The target was a bacterial protein containing a thiamine-binding protein domain. Its site combined an exposed β-strand with the helix beside it, and the binder was an 85-residue minibinder. All structures and binding outcomes described here were computed, and none was measured.

Target sequence: MKMIIELSVIPIGAGTSLSEYVADVMRVIESSGLKYESHSMGTNIECGWDDVTPLVRKCHEALRAKGVERISTTVRISERTDKPYTMEGKMKSLGEKLNIG

Starting binder sequence: NDNELEIEINLDADANAEADDDDDDDDANSIRVSVDKDDPARLERLRKVVRFFSDMLEEQAPYLSEETRERAKDRMLKALRKVLQ

Here is the predicted structure of the unmutated complex.
Amino acid sequence: MKMIIELSVIPIGAGTSLSEYVADVMRVIESSGLKYESHSMGTNIECGWDDVTPLVRKCHEALRAKGVERISTTVRISERTDKPYTMEGKMKSLGEKLNIG
Amino acid sequence: NDNELEIEINLDADANAEADDDDDDDDANSIRVSVDKDDPARLERLRKVVRFFSDMLEEQAPYLSEETRERAKDRMLKALRKVLQ
């Protein structure tokens, strides 16, 4: 996986059906097979560039199939370098550079 | 810290910021792109951003008004100009 995105797909005007629509979006994300972690207003997903648009399309299709006419979609993309973004990895690299002898 | 690309694209956010102040134009209809100026692959990353943005607009075109699509394009162009400076 090359990056982490935060995806928020919120139907506008959903009223009392909001929890049902949230479940629909989560079902799409689960079906993608991508690693994800949900939070109160969105989901963090580990994926590649080619994964994002099809995923959003499927989320929208699931909601459109239930008559949702307006959807607010936010995608935040954070792309990491080819090294893991962890403090452990950073400290290990520094240690190797400092070991002279 | 390092070569980090950050993009925020909000489509269908139809909030108008108050339009009377020239403080900053980064209100609710936001397309923001941040690329590390020292990234040796900066232009390639920006090409991916533009391709992703175009793909998103194409997939959502039946559901977006022409005005919304034009506004999104203008904001992406503004974001690209800021990054390319």

Initially, the binder's first strand paired with the target's through backbone hydrogen bonds, from binder Leu5, Ile7, Ile9 and Leu11 to target Glu79, Ile77, Val75 and Thr73, respectively. The binder's first helix lay against the target helix running from Trp49 to Arg64. Each variant mutated the baseline, meaning the best binder so far, and was compared with it.

The first variant, p.Glu8Leu with p.Phe52Tyr, was far less likely to bind, by the model. Binder Glu8, on the strand, had rested against target Thr74 and Arg76, and helical Phe52 against target Trp49, Val52, Val75 and Ile77. No reliable complex emerged. Removing an acid beside arginine or placing a hydroxyl in a hydrophobic patch could each have been costly.

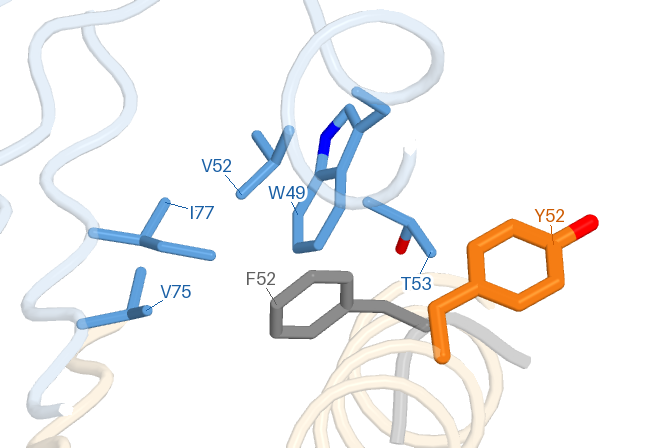
p.Phe52Tyr overlaid on the baseline pose near target Trp49, Val52, Val75 and Ile77, with the old side chain gray, the new one orange and the target blue. Dashes in these pictures mark polar contacts in a single prediction; some don't hold up in repeat predictions, and the text doesn't count them.

With p.Asn1Thr and p.Phe52His, predicted binding was greatly reduced, and the binder could not be placed with confidence. Its terminal Asn1 had made no lasting target contact, so suspicion fell on the polar histidine, a poor chemical match for the patch that Phe52 had covered.

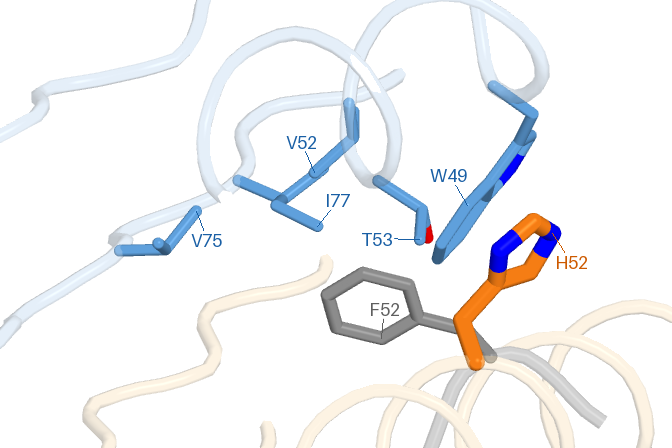
p.Phe52His near target Trp49, Val52, Val75 and Ile77.

Combining p.Leu5Ala and p.Lys48Asp was predicted to weaken binding. Binder Leu5 and Lys48 had both leaned on target Trp49, from the strand and helix respectively. Shorter side chains probably covered the indole less well, although the uncertain pose left this unconfirmed.

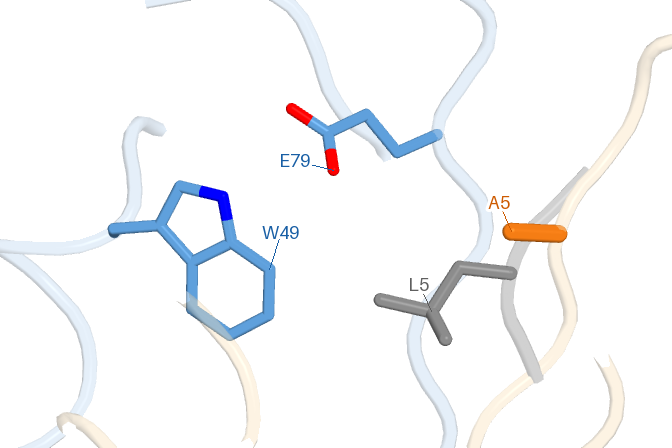
p.Leu5Ala beside target Trp49 and Glu79.

The pair p.Ile7Val and p.Met56Leu ranked far better and became the baseline. On the binder strand, Val7 kept the backbone bond to target Ile77 but gave up isoleucine's packing against it and Trp49. In the helix, Leu56 only grazed target Val56 and His60, whereas methionine had packed against Val56. Binder Val49 now reached target Trp49 and binder Gln60 bonded to target Arg64, while binder Glu59 lost its salt bridge to target Arg57. More compact side chains may have let the helix settle differently, but neither mutation could be credited alone.

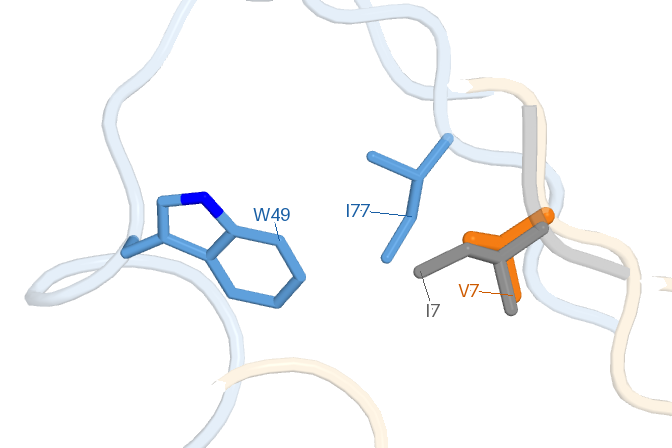
p.Ile7Val beside target Trp49 and Ile77.

Next, p.Asn3Gln with p.Lys48Val was predicted to be strongly deleterious. Binder Gln3, in the terminal loop, kept the backbone bond to target Thr81 and added contact with Asp82, and Val48 still met target Trp49. However, the bond between binder Leu11 and target Thr73 disappeared, as did the salt bridge from binder Glu4 to target Arg80. Valine's low helix propensity may also have mattered.

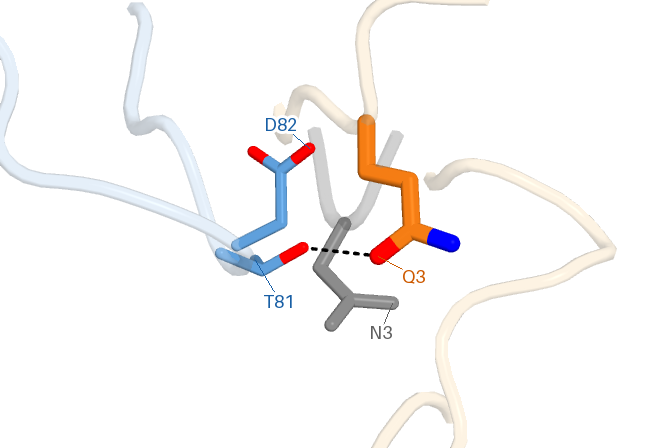
p.Asn3Gln beside target Thr81 and Asp82.

Introducing p.Leu11Phe and p.Leu56Asn sharply reduced predicted binding, leaving no dependable pose. Binder Leu11 had paired with target Thr73, and Leu56 had sat near target Val56. A bulky ring might have crowded the strand, or a polar amide might have suited the nonpolar helix contact poorly.

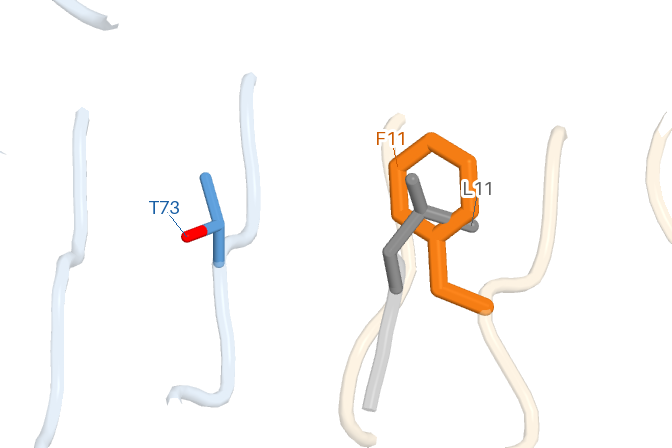
p.Leu11Phe overlaid on the baseline pose near target Thr73.

The variant with p.Glu8Lys and p.Ile9Gln ranked far worse, and its placement was unresolved. Binder Glu8 had lain against target Arg76, which lysine could repel. Binder Ile9 had paired with target Val75, and glutamine removed a hydrophobic, β-branched side chain well suited to strands.

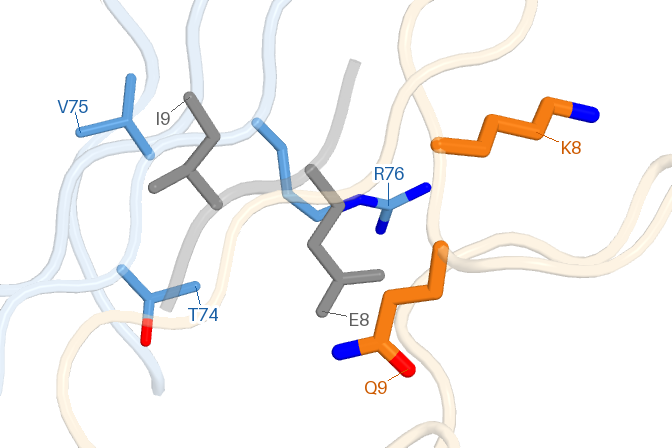
p.Glu8Lys and p.Ile9Gln overlaid on the baseline pose along target Thr74, Val75 and Arg76.

Together, p.Asp2Pro and p.Ala41His were predicted to be beneficial, and both were carried forward. Neither loop position touched the target consistently, before or after. Elsewhere, binder Val7 and Leu56 gained packing against target Ile77 and Val56, respectively. The effect was presumably indirect, and the contacts did not reveal its cause.

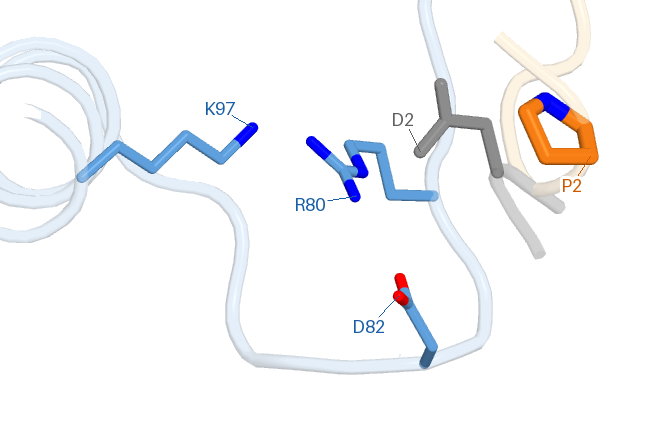
p.Asp2Pro with target Arg80, Asp82 and Lys97.

Predicted binding was essentially unchanged by p.Lys48Arg and p.Gln60Ala, so the baseline stayed. Binder Arg48 lay on target Trp49 as lysine had, suggesting that either long, basic side chain would serve. Binder Ala60 lost glutamine's hydrogen bond and most of its contact with target His60, but binder Tyr63 now packed there, perhaps compensating.

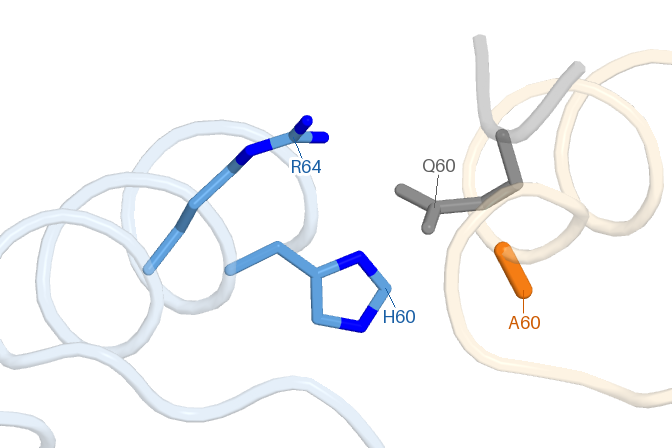
p.Gln60Ala near target His60 and Arg64.

Pairing p.Ala13Asp with p.Glu59Lys made the binder much less likely to bind, by the model. On its strand, Asp13 kept the backbone bond to target Ile71, added packing against Arg70 and Ile71, and replaced alanine's backbone bond to Arg64 with a salt bridge. In its helix, Lys59 met target Thr53 as well as Arg57, which glutamate had already touched. Repulsion from Arg57, or the cost of desolvating aspartate, may have outweighed the added contacts.

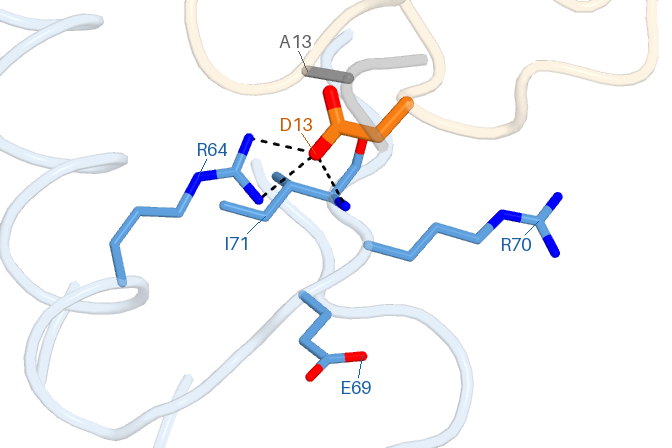
p.Ala13Asp among target Arg64, Glu69, Arg70 and Ile71.

The conservative mutations p.Glu4Asp and p.Tyr63Phe were predicted to be neutral and were not kept. Binder Asp4, on the strand, added a salt bridge to its contact with target Arg80, though backbone bonds to target Thr73 and Thr81 were lost elsewhere. Binder Phe63, in a loop, rested on target Arg64 as tyrosine had, so the hydroxyl appeared dispensable.

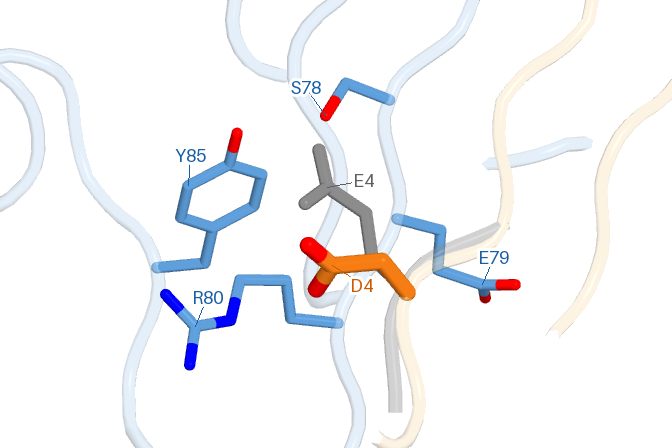
p.Glu4Asp near target Ser78, Glu79, Arg80 and Tyr85.

A large drop in predicted binding followed p.Leu11Met with p.Asp55Pro, and no trustworthy arrangement was found. Binder Asp55 had merely brushed target Thr53, but proline lacks the amide hydrogen that a helix needs and may have distorted it. Any effect of replacing binder Leu11, the partner of target Thr73, could not be separated.

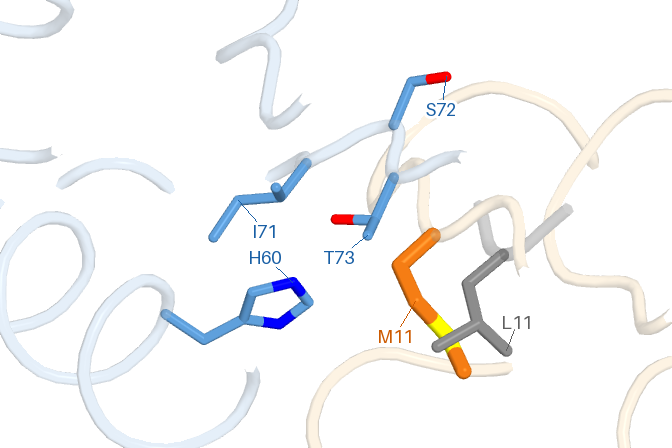
p.Leu11Met overlaid on the baseline pose near target His60, Ile71, Ser72 and Thr73.

The combination of p.Ile9Leu and p.Arg45Lys ranked much worse. Binder Leu9 preserved the backbone bond to target Val75. Helical Arg45 had formed a salt bridge with target Glu79 and bonded to its backbone, whereas lysine came only marginally into contact. Positive charge alone may not have replaced arginine's reach and hydrogen bonding, though losing β-branching at position 9 could also have contributed.

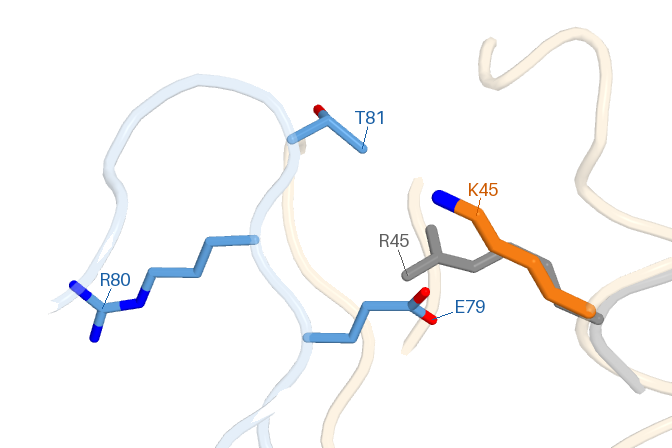
p.Arg45Lys near target Glu79, Arg80 and Thr81.

Substituting p.Leu5Ile and p.Ala13Met was predicted to weaken binding considerably. Binder Ile5 kept its backbone bond to target Glu79 but lost leucine's packing against Trp49 and Glu79. Binder Met13 reached target His60 and Thr73 but lacked alanine's bond to Arg64. Packing on target Ile77 and Val56 also vanished, suggesting that the interface had shifted.

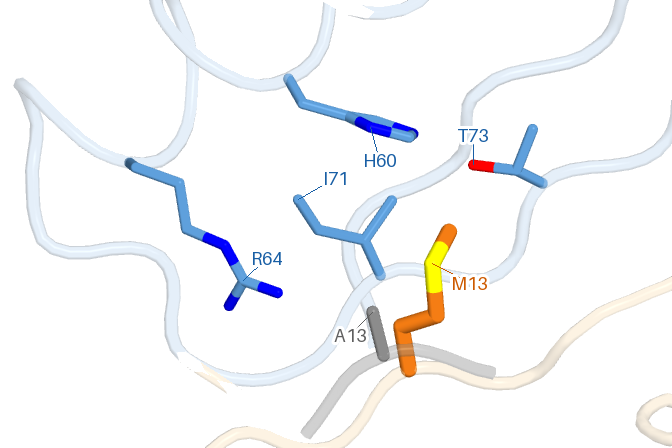
p.Ala13Met among target His60, Arg64, Ile71 and Thr73.

Predicted binding was improved by p.Asp39Asn with p.Phe52Leu, which became the new baseline. In a binder loop, Asn39 packed against and hydrogen-bonded to target Thr81, where aspartate had made no steady contact. Binder Leu52 retained target Trp49 and Val52 but no longer reached Thr53 or Ile77, while binder Leu11 gained packing on target Thr73. The patch thus did not seem to require an aromatic ring, although the gain could have come from either mutation.

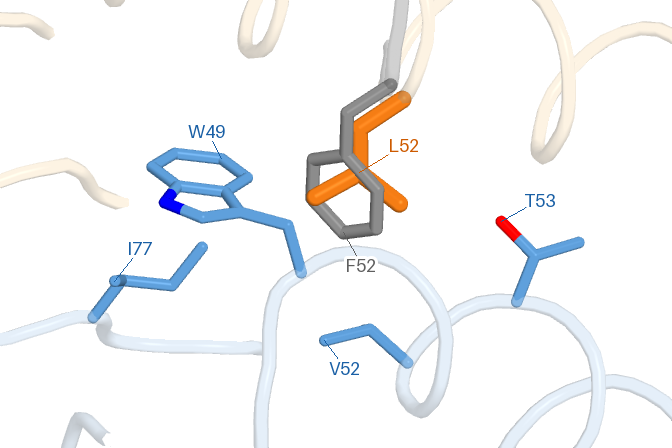
p.Phe52Leu near target Trp49, Val52, Thr53 and Ile77.

The variant p.Glu4Gln with p.Asn16Thr ranked about the same and was set aside. Binder Gln4, like glutamate, only skimmed target Glu79 and Arg80, now also brushing Ser78 and Tyr85. In the loop after the binder strand, Thr16 exchanged a hydrogen bond to target Glu69 for packing. Both peripheral positions appeared tolerant.

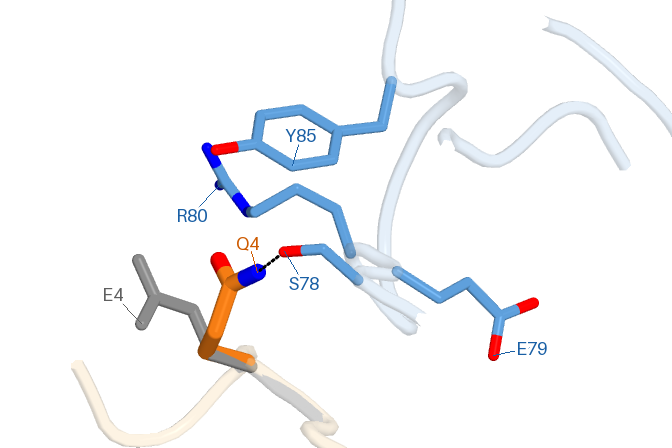
p.Glu4Gln near target Ser78, Glu79, Arg80 and Tyr85.

Making p.Ile9Leu alongside p.Arg45Ile was predicted to be highly deleterious. Binder Leu9 again held the bond to target Val75, but Ile45 lost arginine's salt bridge to target Glu79 and most of its contact with Trp49. Because both replacements of Arg45 came with Leu9, the blame could not be divided.

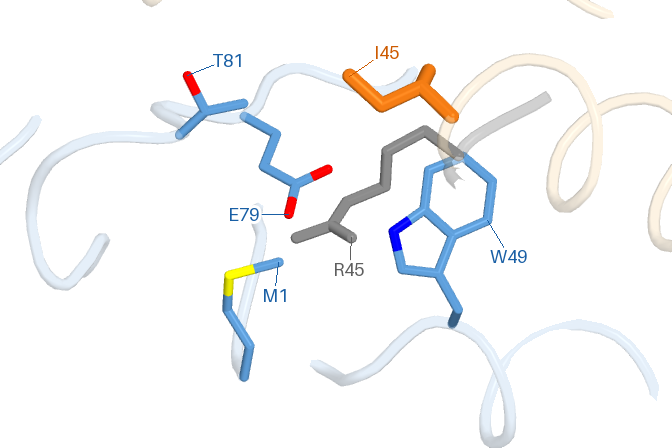
p.Arg45Ile near target Trp49, Glu79 and Thr81.

With p.Val49Leu and p.Leu52Tyr, the binder ranked far worse and lacked a convincing pose. Both helix positions had packed against target Trp49, and binder Leu52 also against target Val52. Enlarging both may have crowded the interface, and the result again suggested that position 52 disfavored polar groups.

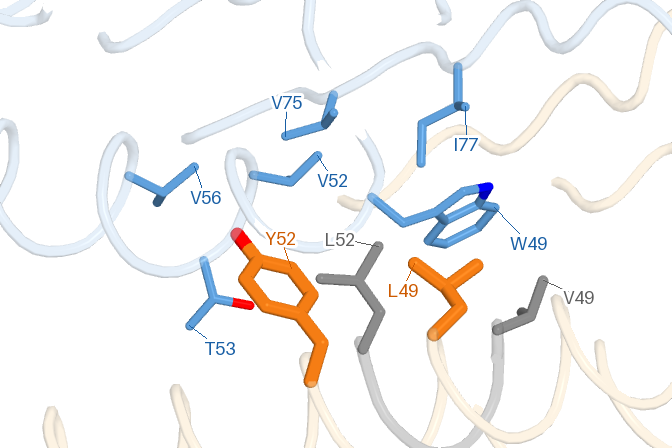
p.Val49Leu and p.Leu52Tyr near target Trp49, Val52, Val56, Val75 and Ile77.

The mutations p.Glu4Asp and p.Glu59Ala reduced predicted binding. Binder Asp4 stayed in glancing contact with target Glu79 and Arg80. Binder Ala59 lost glutamate's packing against target Arg57 and His60 and its hydrogen bond to His60, and binder Gln60 lost its bond to target Arg64. Since Asp4 had appeared in a neutral variant, Ala59 was the likelier cause.

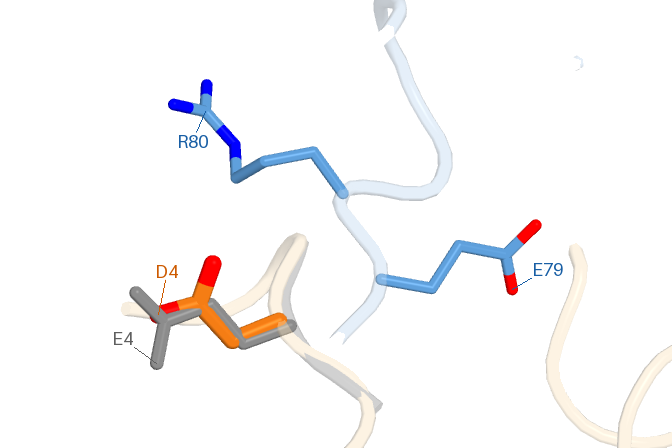
p.Glu4Asp beside target Glu79 and Arg80.

The best design carried p.Asp2Pro, p.Ile7Val, p.Asp39Asn, p.Ala41His, p.Met56Leu and p.Phe52Leu. It ranked far better than the start and had a confidently predicted interface.

Its sequence: NPNELEVEINLDADANAEADDDDDDDDANSIRVSVDKDNPHRLERLRKVVRLFSDLLEEQAPYLSEETRERAKDRMLKALRKVLQ

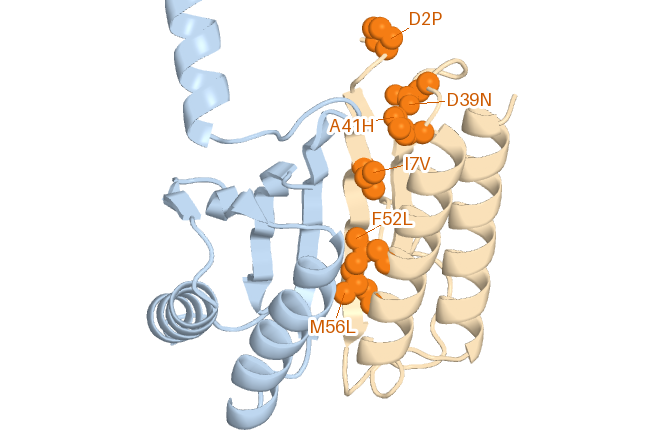
The final complex, with the target pale blue, the binder pale orange and side chains that differ from the start as orange spheres.

Because mutations came in pairs, preferences at single positions remained inferences. The predictions favored a binder strand paired along target Glu69 to Thr81, with Leu5, Val7, Ile9 and Leu11 as hydrophobic residues and a small alanine at position 13. They also favored covering target Trp49, Val52 and Val56 with moderately sized aliphatic groups, namely binder Leu5, Val49, Leu52 and Leu56, with lysine or arginine at binder position 48.

Around this core, the predictions favored complementary polar partners: binder Arg45 for target Glu79, binder Glu8 for target Arg76, binder Glu59 for target Arg57 and His60, and binder Asn39 for target Thr81. Binder positions 4, 16, 60 and 63 appeared more forgiving. The features to avoid, by the model, were polar side chains at binder positions 9, 52 and 56, larger ones at 11 and 13, lysine facing the target's arginines, and proline within the binding helix.